Designing a minibinder for a Catonella sugar O-acyltransferase

How can a small helical protein grip a surface that mixes oily side chains, exposed backbone and charges of both signs? That is the problem posed by this site on a NeuD-family sugar O-acyltransferase from Catonella. All structures and binding effects here are calculated, and none has been measured.

Target sequence: MVLGIYGYGGHGLEVEELARVINLKENRWEKIIFVDDAKDKIDNEKIFSFEDIISKYSPKDIEFMTGIGEPVIREKLYNKVKEKDYSFAILVHPSASVAESAILEEGTMVAHNAFVSIKAHLFTNTLVQPMACVHHECSVGRNSVVSTSAVMGGNSSLGYNSFIGLGASVKQGISVGNGSVVGMGAIVIKNVSDRVMVVGNPARAIKMGDLRAF

Starting binder, 74 residues: SEDVGGMTPEQFEAWKQRSTAEFEASLAELKEEQGDGANQFISIARSMHARMLATHQVEFDMQQAENREAEARQ

The binder presents two helices to the target. Each round mutates the reference, meaning the best design so far, and is judged against it. Mutations are always in the binder.

Round 1. Leu30, in the first helix, grazes target Arg204 and Ile206. How does Leu30Pro affect binding?

Prediction: Unfavourable, with binding suffering badly. No reliable complex emerges. Proline lacks a backbone amide hydrogen and probably disrupts the helix.

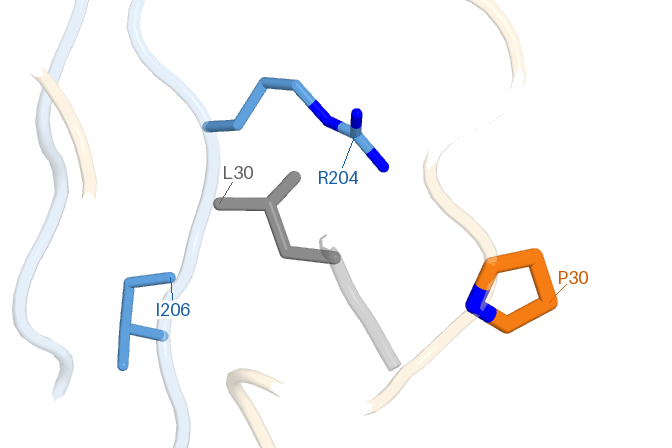
Leu30Pro overlaid on the reference pose near target Arg204 and Ile206, with the old side chain gray, the new one orange and target residues blue. These views use one predicted model apiece and draw its polar contacts as dashes; some don't hold up in repeat predictions, and the text doesn't count them.

Round 2. Ala45, in the second helix, lightly touches target Met197 and Val199. Does Ala45Pro enhance binding?

Prediction: No, it greatly reduces binding. The binder finds no dependable placement, probably because proline distorts this helix where it passes close to the target.

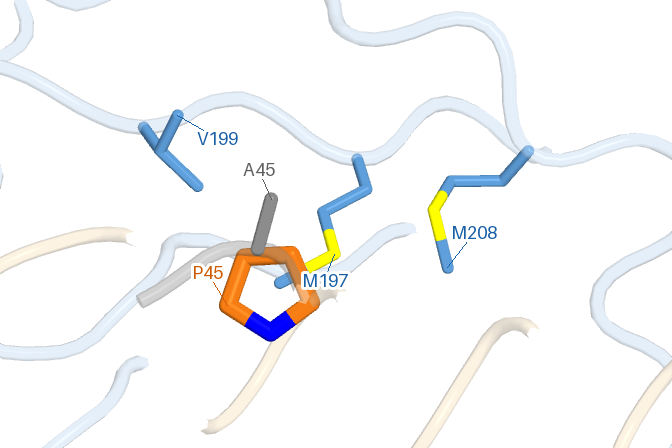
Ala45Pro with target Met197, Val199 and Met208.

Round 3. Ser26, in the first helix, rests against target Ile206 and Lys207 and hydrogen-bonds to the latter's backbone. Should Ser26Asp be considered a gain-of-binding variant?

Prediction: No, it loses heavily. The binding mode becomes uncertain. Aspartate may be too short to steer its charge away from the target backbone.

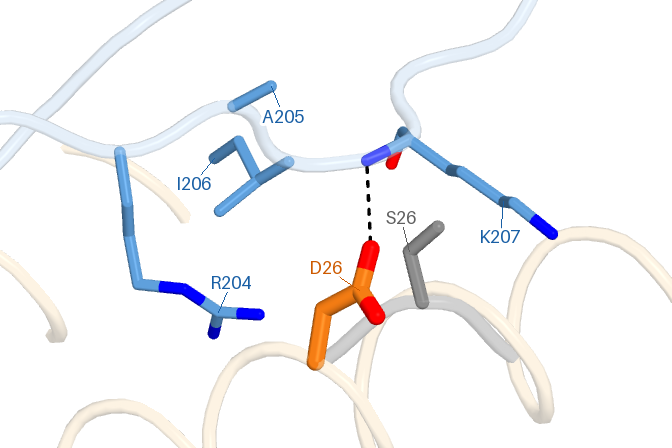
Ser26Asp with target Ile206 and Lys207.

Round 4. Gln34, in the first helix, just reaches target Arg204. What is the effect of Gln34Met?

Prediction: Favourable, as binding improves. Met34 lies against Arg204, whose hydrocarbon stem plausibly suits a flexible nonpolar partner. Binder Arg51 also settles against target Glu70, while binder Glu22 loses a hydrogen bond and Met52 a contact. This variant becomes the reference.

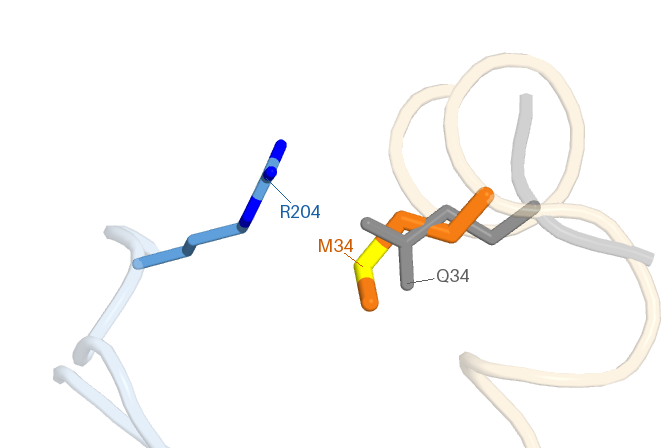
Gln34Met with target Arg204.

Round 5. Ser1, at the binder's loop-like tip, hydrogen-bonds to target Arg212 and, through its own backbone, to target Glu75. Ala45 still skims target Met197 and Val199. Does Ser1Tyr/Ala45Phe enhance binding?

Prediction: No, it sharply reduces binding. No credible pose remains. Either new ring could crowd the interface, and their effects cannot be separated.

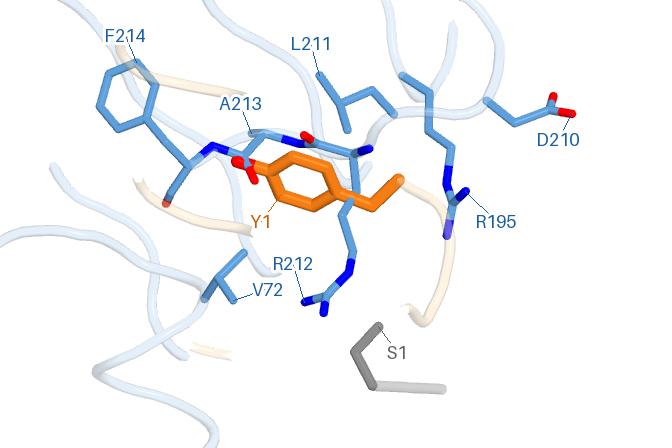
Ser1Tyr overlaid on the reference pose near target Arg195 and Arg212.

Round 6. In the second helix, Phe41 covers target Val199 and Gly200, and Met62 leans on target Lys76. Is Phe41Asp/Met62Glu a gain-of-binding variant?

Prediction: No, it loses a great deal. The complex cannot be placed with confidence. Two nonpolar side chains become acids at once, so neither can be singled out.

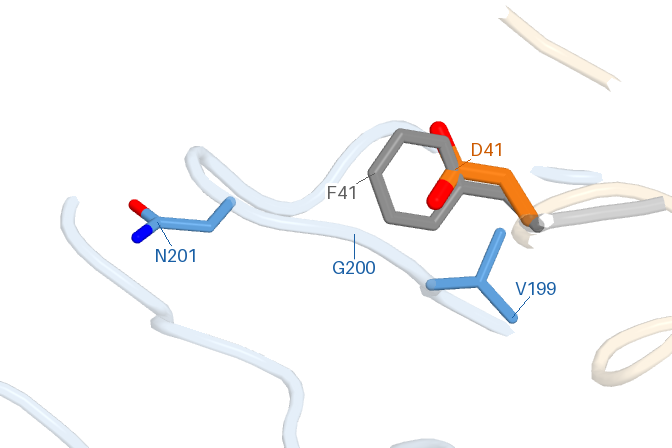
Phe41Asp overlaid on the reference pose near target Val199 and Gly200.

Round 7. Trp15, in the first helix, contacts target Leu211, while Ser26 holds its hydrogen bond to target Lys207. How does Trp15Met/Ser26Glu affect binding?

Prediction: Neutral, with binding essentially unaltered. Met15 still meets Leu211, and Glu26 touches Lys207 without the hydrogen bond. Binder Ile44 shifts from target Met184 to Val199, and binder Met34 and Met48 each lose a contact. Glutamate's extra length may let its charge escape where aspartate's cannot, though Met15 could be compensating. The reference stands.

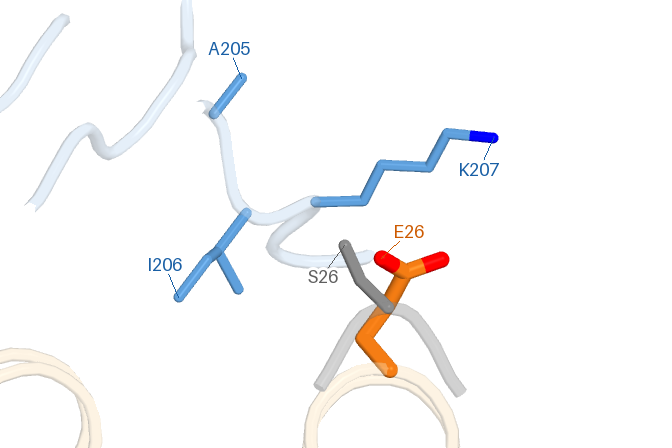
Ser26Glu with target Ile206 and Lys207.

Round 8. Ser1 bonds to target Glu75 and Arg212. Ser19, in the first helix, touches target Leu211 and hydrogen-bonds to the backbone of target Met208. Does Ser1Arg/Ser19Ile enhance binding?

Prediction: No, it reduces binding. Arg1 finds no stable partner, Ile19 keeps only Leu211, and binder Ser26 lets go of target Lys207. Losing these polar anchors may loosen the first helix.

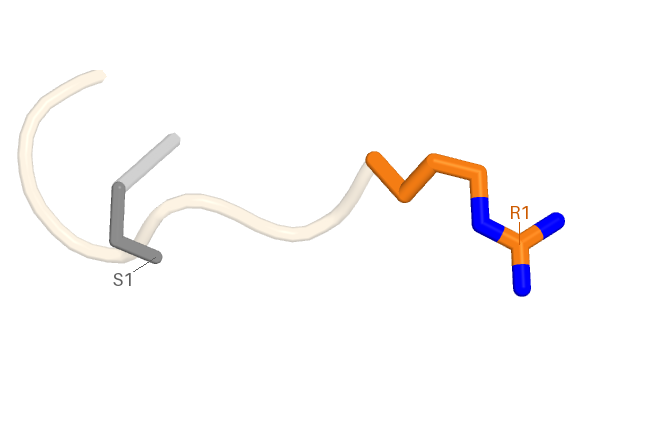
Ser1Arg, with the old binder overlaid on the new pose and no target residue near enough to draw.

Round 9. Ser26 bonds to target Lys207, and Leu53, in the second helix, brushes target Leu211. Should Ser26Ala/Leu53Thr count as a gain of binding?

Prediction: No, it loses binding. Ala26 only skims target Ile206 and Lys207, and Thr53 has no lasting contact. The missing hydroxyl, the smaller nonpolar surface or both could be responsible.

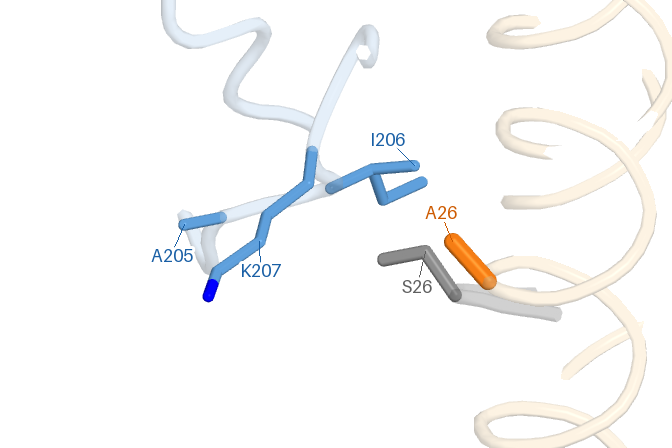
Ser26Ala with target Ile206 and Lys207.

Round 10. Arg51, in the second helix, forms a salt bridge with target Glu70 and lies against target Phe163 and Phe214. What does Arg51Tyr do to binding?

Prediction: Unfavourable, as binding suffers. Tyr51 hydrogen-bonds to Glu70 but leaves both rings, and binder Met48 and His56 lose contacts. Arginine probably fits better because it offers both a charge and a long stem for packing.

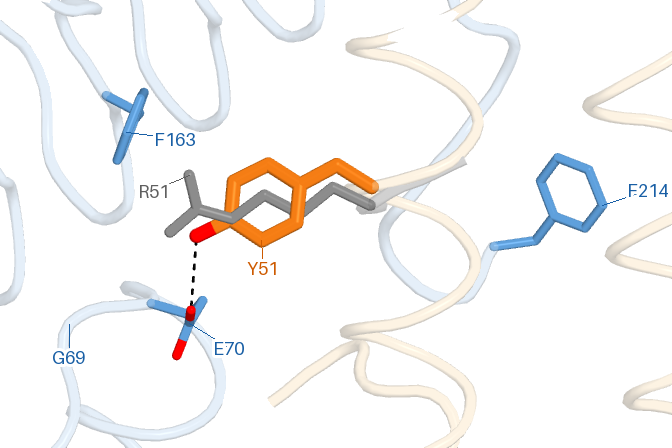
Arg51Tyr with target Glu70, Phe163 and Phe214.

Round 11. Thr55, in the second helix, nestles among target Glu70, Ile73 and Phe214. Does Thr55Val enhance binding?

Prediction: No, it reduces binding. Valine keeps all three neighbours, but binder His56 loses its hydrogen bond to the backbone of target Arg212. The two side chains are similar in shape, so the hydroxyl may matter, though the contacts do not show how.

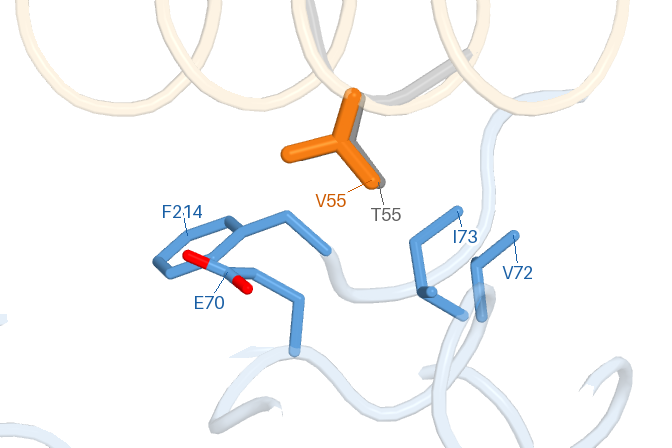
Thr55Val with target Glu70, Ile73 and Phe214.

Round 12. With Thr55 in that same pocket, is Thr55Glu a gain-of-binding variant?

Prediction: No, it loses severely. No trustworthy pose is found. A longer, negative side chain probably crowds the pocket and repels target Glu70.

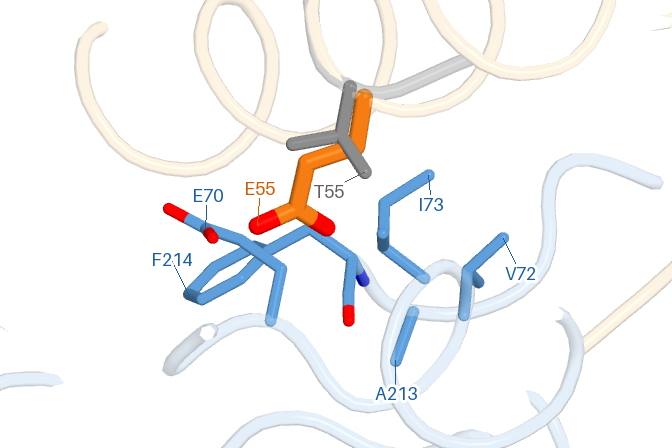
Thr55Glu overlaid on the reference pose near target Glu70, Ile73 and Phe214.

Round 13. Met52, in the second helix, sits among target Met208, Leu211, Ala213 and Phe214, while Met62 meets target Lys76. How does Met52Trp/Met62Asn affect binding?

Prediction: Strongly unfavourable. The binder has no well-defined placement. Tryptophan may overfill an enclosed site, or the shorter, polar asparagine may give up useful packing.

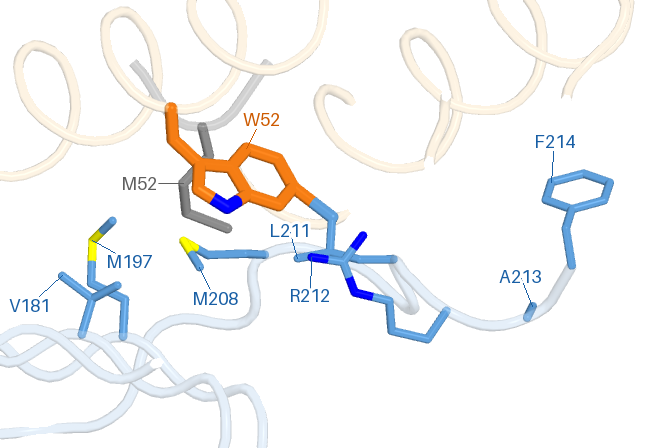
Met52Trp with target Met208, Leu211, Ala213 and Phe214.

Round 14. Glu32, in the first helix, has no regular target partner. His49, in the second, grazes target Met197 and Leu211. Does Glu32Ala/His49Phe enhance binding?

Prediction: Yes, it enhances binding. Ala32 stays clear of the target, while Phe49 packs against target Met208 and Leu211. Binder Ser19 gains a hydrogen bond to the backbone of target Asp210, and binder Met52 leaves target Ala213. A nonpolar ring plausibly suits this oily patch, but alanine may also help by steadying its helix. Both mutations enter the reference.

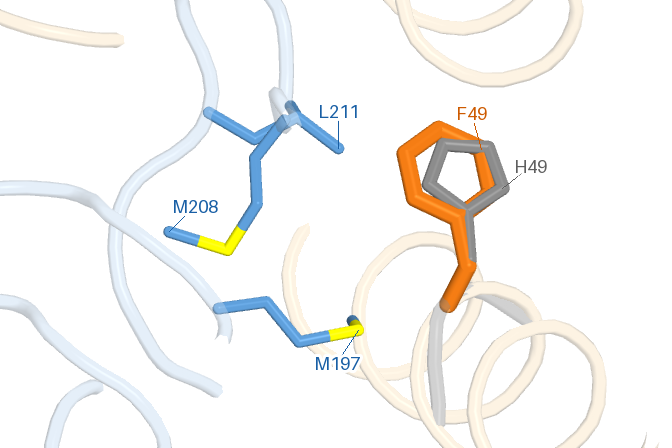
His49Phe with target Met197, Met208 and Leu211.

Round 15. Glu2, in the binder's opening loop, makes glancing contact with target Arg195. Should Glu2Val be considered a gain-of-binding variant?

Prediction: No, it loses heavily. Val2 touches target Asp210 instead, binder Ser19 loses its bond to that residue, and binder Ser26 leaves target Ile206. Lost attraction to Arg195 may contribute, although so light a contact hardly explains the size of the drop.

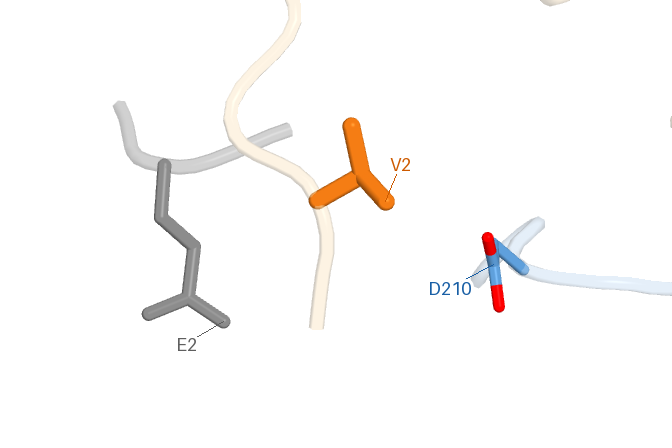
Glu2Val near target Asp210, with the old binder overlaid on the new pose.

Round 16. His56, in the second helix, touches target Val72, Leu211 and Arg212 and hydrogen-bonds to the Arg212 backbone. What is the effect of His56Asn?

Prediction: Unfavourable, with weaker binding. Asn56 retains only Leu211. It is probably too short to span the site as the histidine ring does.

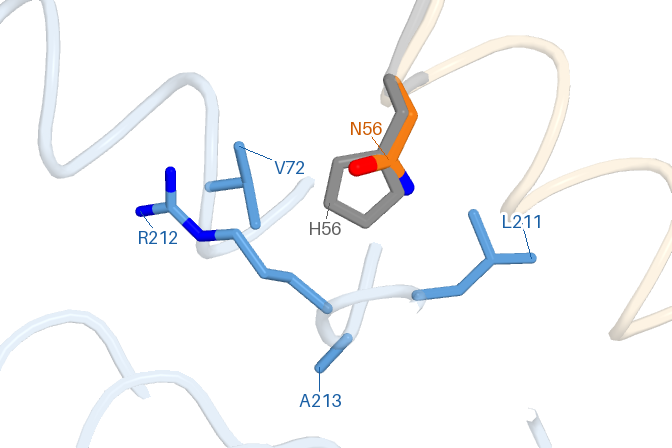
His56Asn with target Val72, Leu211 and Arg212.

Round 17. Phe41 now rests only on target Gly200. Does Phe41Asp by itself enhance binding?

Prediction: Yes, it enhances binding. Asp41 touches target Val199 and forms a salt bridge with target Arg204, probably a better return than the ring's sparse packing. This casts suspicion on Met62Glu in round 6, although the reference has changed since then. The mutation is kept.

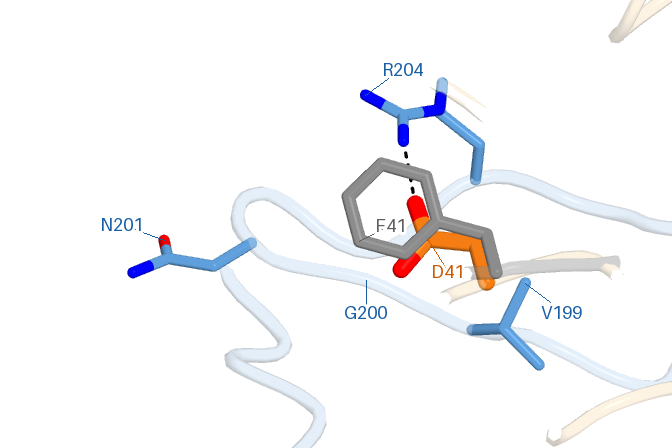
Phe41Asp with target Val199, Gly200 and Arg204.

The best design overall carries Glu32Ala/Gln34Met/Phe41Asp/His49Phe. Its interface is modelled with confidence, and it is predicted to bind far better than the starting design.

Final binder: SEDVGGMTPEQFEAWKQRSTAEFEASLAELKAEMGDGANQDISIARSMFARMLATHQVEFDMQQAENREAEARQ

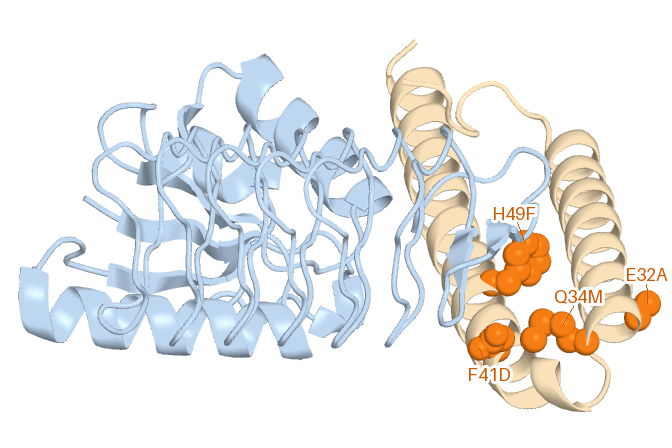
The final complex, with the target pale blue, the binder pale orange and side chains that differ from the start shown as orange spheres.

What does this target want from a binder? The predictions favour a nonpolar centre, with binder Met48, Phe49 and Met52 covering target Phe163, Val181, Met208, Leu211 and Phe214, and binder Phe23, Leu27 and Leu30 lining target Ile206. Beside that centre, they prefer small, polar Thr55 and the ring of His56, with Ser19, Ser26 and His56 hydrogen-bonding to the target's exposed backbone.

Around the rim they favour matched charges: binder Arg51 with target Glu70, binder Glu2 with target Arg195, and binder Asp41 with target Arg204, which also accepts packing from binder Met34. They argue against proline at binder positions 30 and 45, aspartate at 26, glutamate or valine at 55, and valine at 2. Bulky rings at 1, 45 and 52 and polar replacements for Met62 also look risky, though these appear only in paired mutations.